# Fitting a helical minibinder to a response regulator

A binder facing a surface of mixed chemistry has to cover its nonpolar patches without stranding the neighboring charges away from water. The target here, a response regulator from Eubacteriales (possibly just one domain of it), posed this problem with a largely helical site where leucines and aromatic rings lay among glutamates.

Target sequence: MNYTILIADDEPEIRTLLRLYLENENYQIIEAENGKQALELLKKEHVDLCLLDIMMPEMDGYHVLQELRKTSNIPVMILSAKDADSEKILGLNLGADDYLAKPFNPLEAVARVNSNIRRFYALGTAELSSGMLTVRDLELDPEGCVLKKMENRLN

Starting binder, 88 residues: SDAEPKAELIRVLASNLKLLKGLEELAAKMGVDVSEPKALRKRGEALVKAAEKSDDVSDDALRELVDMTREIIKSHEELTDRFMAARQ

A model of the two together, with the target as the first chain:
Amino acid sequence: MNYTILIADDEPEIRTLLRLYLENENYQIIEAENGKQALELLKKEHVDLCLLDIMMPEMDGYHVLQELRKTSNIPVMILSAKDADSEKILGLNLGADDYLAKPFNPLEAVARVNSNIRRFYALGTAELSSGMLTVRDLELDPEGCVLKKMENRLN
Amino acid sequence: SDAEPKAELIRVLASNLKLLKGLEELAAKMGVDVSEPKALRKRGEALVKAAEKSDDVSDDALRELVDMTREIIKSHEELTDRFMAARQ
Repeated sequence: MNYTILIADDEPEIRTLLRLYLENENYQIIEAENGKQALELLKKEHVDLCLLDIMMPEMDGYHVLQELRKTSNIPVMILSAKDADSEKILGLNLGADDYLAKPFNPLEAVARVNSNIRRFYALGTAELSSGMLTVRDLELDPEGCVLKKMENRLN
Repeated sequence: SDAEPKAELIRVLASNLKLLKGLEELAAKMGVDVSEPKALRKRGEALVKAAEKSDDVSDDALRELVDMTREIIKSHEELTDRFMAARQ
């Protein structure tokens, strides 16, 4: 099953970086460069998770989140600046499910997307039971879960 | 058997090498020096090819795969930091 991720961020470099890593996980990616585009896509397309930059032109991420939450409970991860605790706190209070501070490790971004999708749609399901679990799913459980098992065997 | 864990280590390393190559291309377009991560990636790619052709599942061979994988993952973090700094 290929989930669809919306990346709403006005920085094309950020969108391209996230697309690279998320498409490697077989996600389908839709991009928006501002809040108005993000809302149009959320209305028109099926979206399973939204990566939502707070500081976008035309319409900021808070407005997008408020509008989305009138009709949808899909996972929303906010993208915030490193020293913008108020953006993070307000976003979470408005109904965001997670956050990712810029600059971010793209492997962490993938792991958080996987975790939020799993929690919302697949809560410990067949992907884990089928043995299709990847190292990506284990990297924030110190990407060393696979590496840690091997190190234990070697020592 | 050690063949199954070796195959999994190779898969993990190969996946991270593919992603690092993509990140190098993005960073290079922004003028970031990618010579160090590229050299490391080339070493990792050679290790994957050698491991795929070998039946060696000794502890030393597996440790080499583990060590390279950790270096590649660290390189993702370091190159991403430079990529993010360059966009500002």

All structures and binding effects described here were computed, and none was measured. Helices 1 and 3 of the binder formed the interface. Each design made substitutions in the template, the best binder up to that point.

## The nonpolar patch and its acidic rim

The first design, L23W, enlarged a helix 1 leucine that only grazed target Leu17, Leu20 and Tyr21. Predicted affinity decreased sharply. The tryptophan packed against Leu17 and Tyr21, but the binder shifted and lost contacts elsewhere, including those with target Arg153 and Leu154. The ring probably needed more room than the original pose allowed.

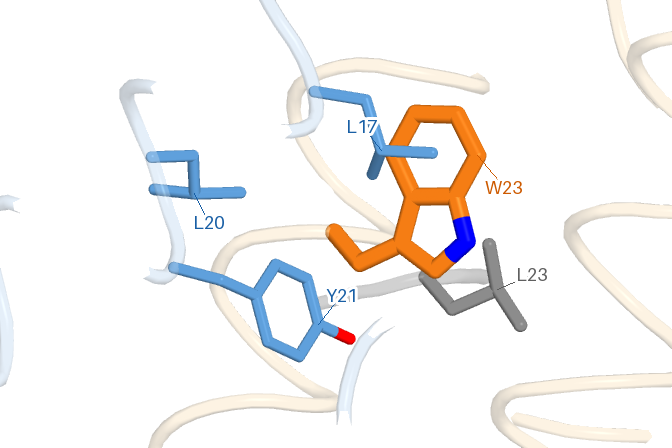
L23W beside target Leu17, Leu20 and Tyr21, with the old side chain in gray, the new one in orange and target residues in blue. The close-ups each come from a single predicted structure, whose polar contacts are dashed; the text follows the consensus of the predictions, so the two can differ.

Binder Arg87, near the end of helix 3, lay against target Glu11 and Ile14 and formed a salt bridge with Glu11. With R87Y, the design came out far behind in the prediction. No reliable pose emerged, although the loss of a charge pair was a plausible cause.

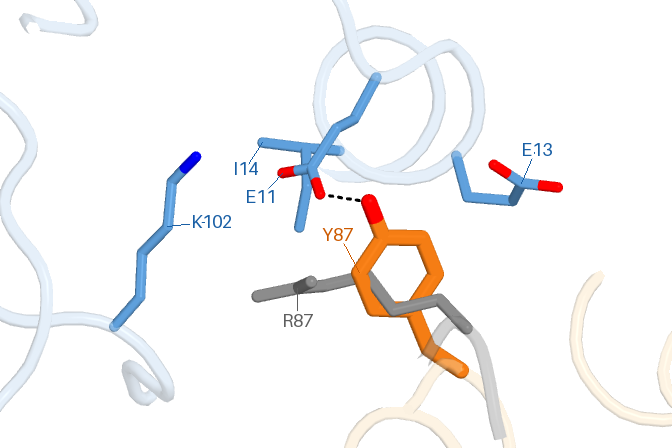
R87Y with target Glu11, Glu13, Ile14 and Lys102.

L19F put an aromatic ring where the binder's leucine nestled against target Leu20, Tyr21 and Asn24. It was predicted to bind much more weakly. The complex could not be modelled with confidence; a rigid ring may have been the wrong shape for this spot.

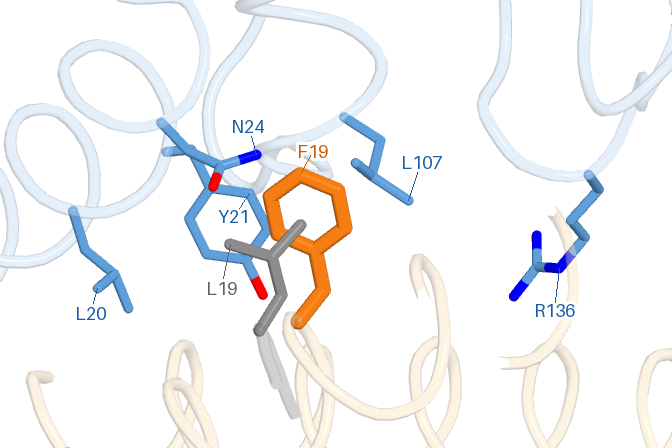
L19F with target Leu20, Tyr21 and Asn24.

## Around target Glu143 and Phe104

In helix 3, binder Ile73 rested against target Glu143, a nonpolar group beside a charged one. The substitution I73R increased predicted affinity, and this design became the template. The arginine packed on target Leu107 as the binder moved, gaining contacts with Leu133, Arg136 and Pro142 while giving up others. A positive charge probably suited the acidic neighborhood, although no salt bridge to Glu143 appeared in this model.

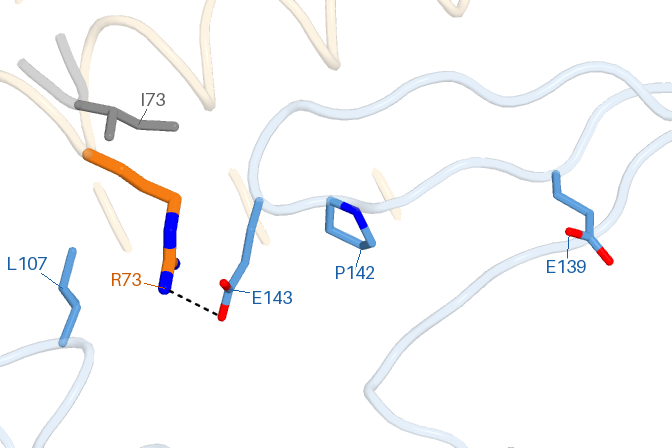
I73R with target Leu107, Glu139, Pro142 and Glu143.

V12E+M84W changed both helices. Binder Val12 had touched target Pro142, while Met84 lay on target Ile14, Pro103 and Phe104. The pair was predicted to bind more tightly and was carried forward. Trp84 kept the methionine's partners, added Lys102 and hydrogen-bonded to the backbone of Phe104. Glu12 packed against target Glu143 despite their like charges, and a shift in pose restored helix 1 contacts with Met150 and Arg153. The tryptophan offered the more obvious chemical advantage, but neither substitution was tested alone.

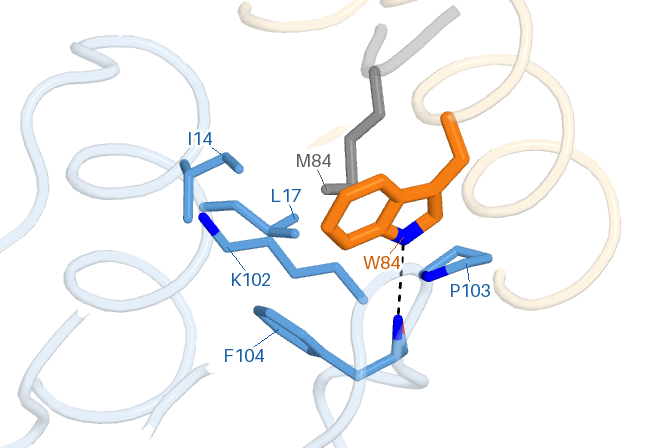
M84W with target Ile14, Lys102, Pro103 and Phe104.

## The face along target Glu13 to Asn24

L19M offered a flexible side chain in place of the leucine that met target Leu20, Tyr21 and Asn24. The result was a poorer predicted binder. Methionine reached the same residues, so the contacts alone did not explain the decline. Together with L19F, it suggested a preference for leucine's compact, branched shape.

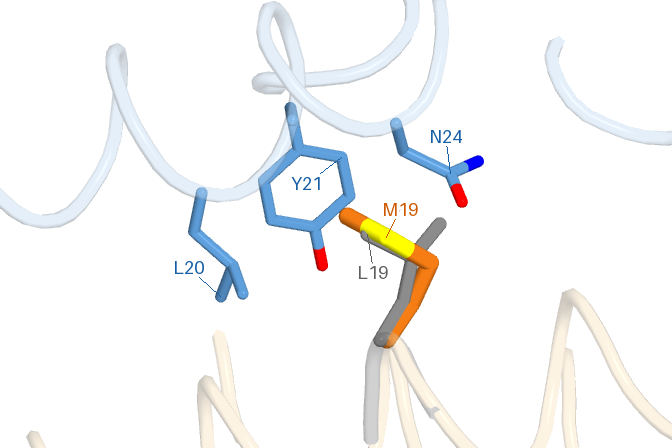
L19M with target Leu20, Tyr21 and Asn24.

In G22M+F83H, the replaced glycine had scarcely reached target Leu20, whereas the phenylalanine had covered target Glu13, Ile14 and Leu17. Predicted affinity decreased steeply, and there was no trustworthy pose to inspect. Crowding at position 22 or a more polar ring at position 83 could each have contributed.

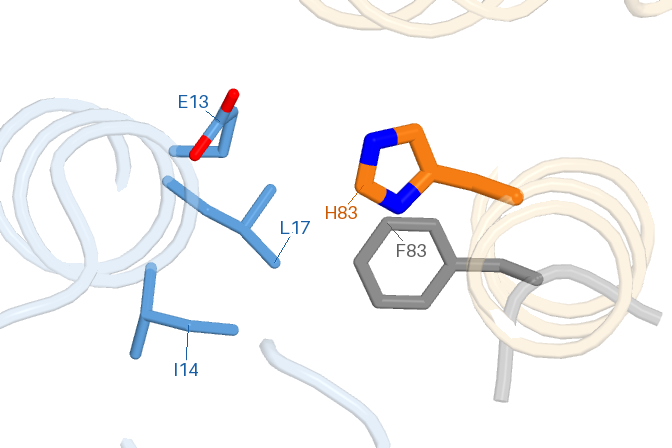
F83H with target Glu13, Ile14 and Leu17.

## The middle and ends of helix 3

Binder Thr80 sat on target Pro106. T80V, which exchanged its hydroxyl for a methyl group, left predicted binding essentially unchanged, and the template was retained. Valine made the same contact, suggesting that the shared branched shape mattered more than polarity.

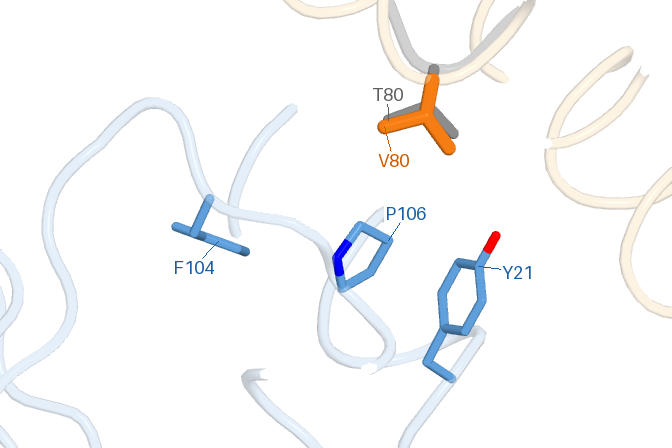
T80V with target Tyr21, Phe104 and Pro106.

R70K kept the charge of a binder arginine that packed on target Leu147 and formed a salt bridge with Glu151. The design came out about level in the prediction and was not adopted. Lysine made no lasting target contact, which implied that the arginine's interactions had added little.

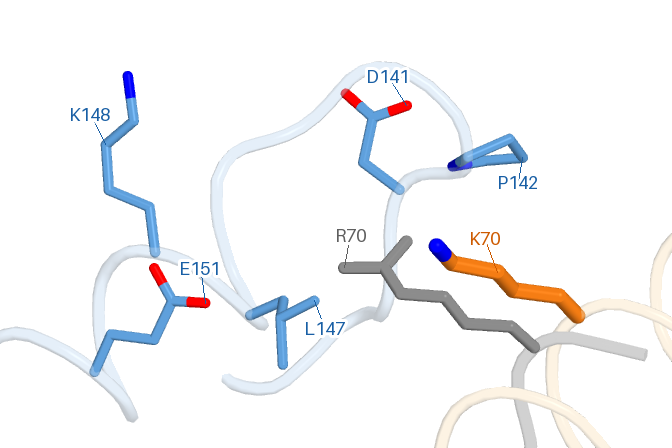
R70K with target Leu147, Lys148 and Glu151.

D59G+W84L trimmed both ends of the helix, where Asp59 touched target Leu154 and Trp84 spanned target Ile14 and Lys102 through Phe104. The combination was predicted to diminish binding greatly. Gly59 lost touch with the target, Leu84 merely brushed Ile14 and Leu17, and the binder shifted. Losing the tryptophan's packing and hydrogen bond was a likely cost, but glycine might also have loosened the helix.

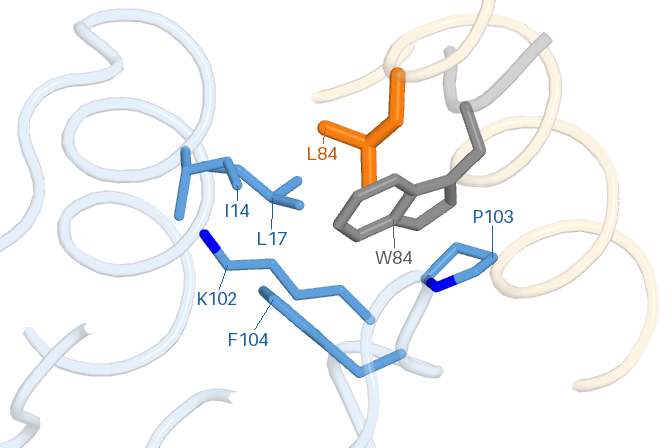
W84L with target Ile14, Leu17 and Lys102 through Phe104.

## Around target Leu20 and Tyr21

G22W placed a large ring on helix 1, where glycine had only skimmed target Leu20. This design was predicted to bind more weakly. Trp22 packed on Leu20 and Asn24, but binder Glu12 lost its contact with target Glu143. Added bulk may have disturbed the seating of the helix, a reading also consistent with the design containing G22M.

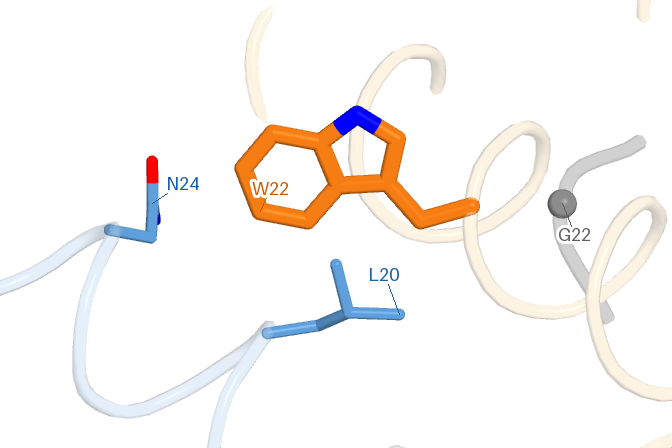
G22W with target Leu20 and Asn24.

Binder Leu26 lay across target Glu13, Thr16 and Leu17, and binder Arg87 paired with target Glu11. Replacing both, in L26K+R87A, gave a far poorer predicted binder. Lys26 touched Thr16 and Leu20 instead, while Ala87 barely reached Glu13. The lost salt bridge echoed R87Y, but exchanging a leucine for a charged residue on a nonpolar patch could also have been costly.

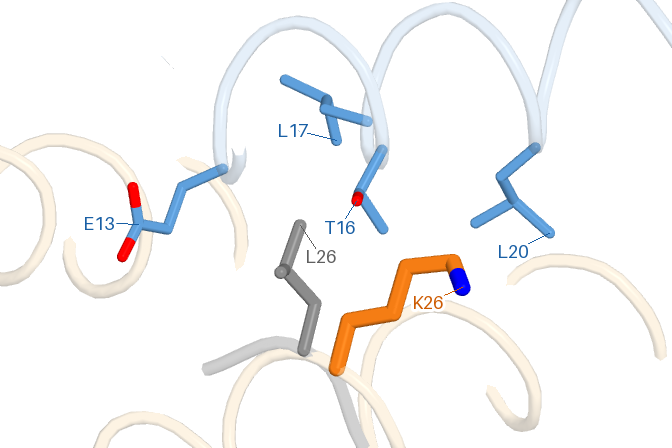
L26K with target Glu13, Thr16, Leu17 and Leu20.

Binder His76 had hydrogen-bonded to target Tyr21 in the starting design but by now only grazed it. H76L came out ahead in the prediction and became the template. Leucine also made little contact with Tyr21, yet binder Trp84 gained packing against target Leu17. The benefit may have been indirect, with a nonpolar, helix-favoring residue helping helix 3 settle.

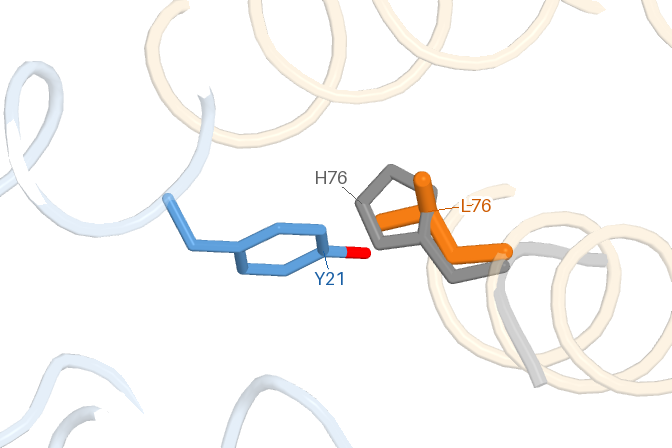
H76L beside target Tyr21.

E12D+L19Y shortened the binder glutamate lying against target Glu143 and replaced the leucine on target Leu20, Tyr21 and Asn24. A large decrease in predicted affinity followed. Asp12 stayed near the like charge of Glu143 without packing on it. Tyr19 reached target Leu107 and hydrogen-bonded to Glu25 but left Leu20, while binder Phe83 and Trp84 lost contact with Ile14 and Leu17, respectively. A poor aromatic fit would agree with L19F, though the aspartate's share could not be separated.

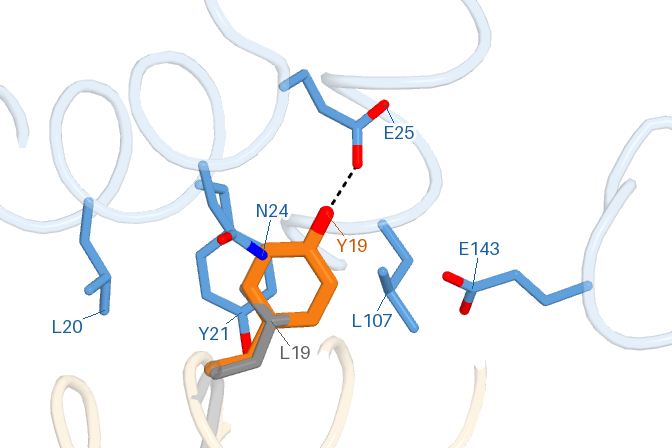
L19Y with target Leu20, Tyr21, Asn24, Glu25 and Leu107.

## The flanking glutamates

M30S shortened a helix 1 methionine that leaned on target Glu13. Predicted affinity held about steady, and the template stayed as it was. Serine made no persistent target contact, while binder Arg87 gained a salt bridge with Glu13. Either the methionine had contributed little or the new charge pair made up for it.

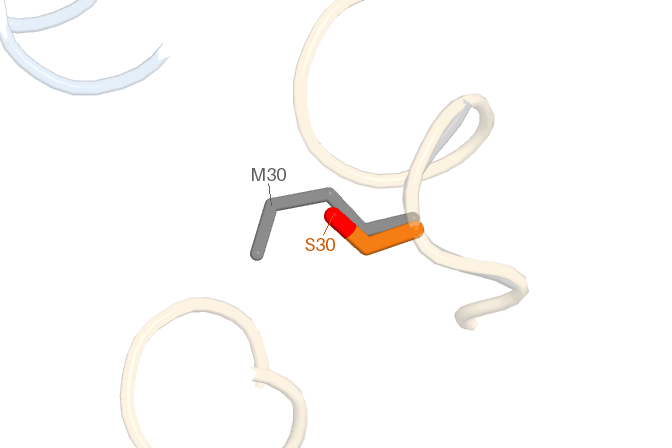
M30S, with the old binder laid onto the new pose and no target residue near enough to be drawn.

R70S removed the charge of the binder arginine that paired with target Glu151. This design was neither a better nor a poorer predicted binder, and it was set aside. Serine had no stable target contact, and the pose shifted, releasing helix 1 from Met150 and Arg153. As with R70K, the salt bridge appeared dispensable, perhaps because water competed well for both charges.

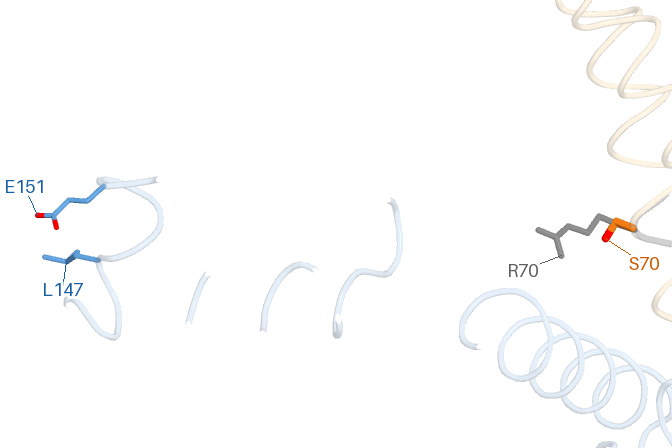
R70S with target Leu147 and Glu151.

## What the target asked of a binder

The best design carried V12E+I73R+H76L+M84W. It was predicted to bind far more tightly than the starting binder, and its interface was modelled with confidence.

Final sequence: SDAEPKAELIRELASNLKLLKGLEELAAKMGVDVSEPKALRKRGEALVKAAEKSDDVSDDALRELVDMTREIRKSLEELTDRFWAARQ

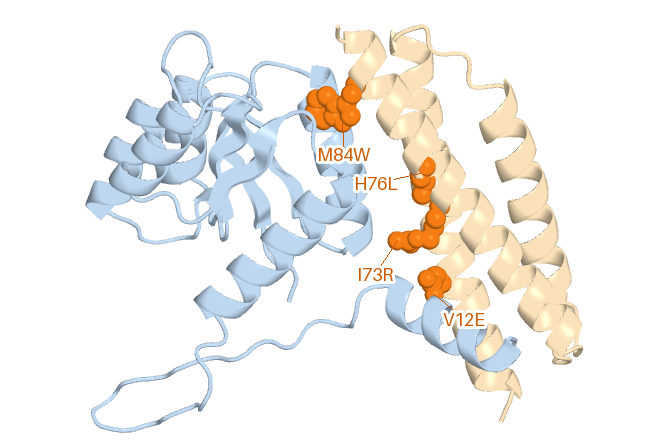
The final complex, with the target in pale blue, the binder in pale orange and side chains that differ from the start as orange spheres.

The predictions favored nonpolar coverage of the target's hydrophobic patches, with positive charges at selected glutamates. On the binder, that meant leucine at position 19 against target Leu20 and Tyr21, and leucine over histidine at 76. Arginine was preferred at 87, beside target Glu11, and at 73, where it formed a salt bridge with target Glu143 in the final model. Binder Trp84, reaching from target Ile14 to the Phe104 backbone, and its nonpolar partners Phe83 and Leu26 also appeared worth keeping, although they were changed only in paired substitutions. Binder positions 30, 70 and 80 tolerated the replacements tried.

The predictions argued against tryptophan at binder positions 22 and 23, against aromatic rings or methionine at 19, and against giving up the charge at 87. New contacts alone were a poor guide, since several larger side chains gained them while the interface lost others elsewhere.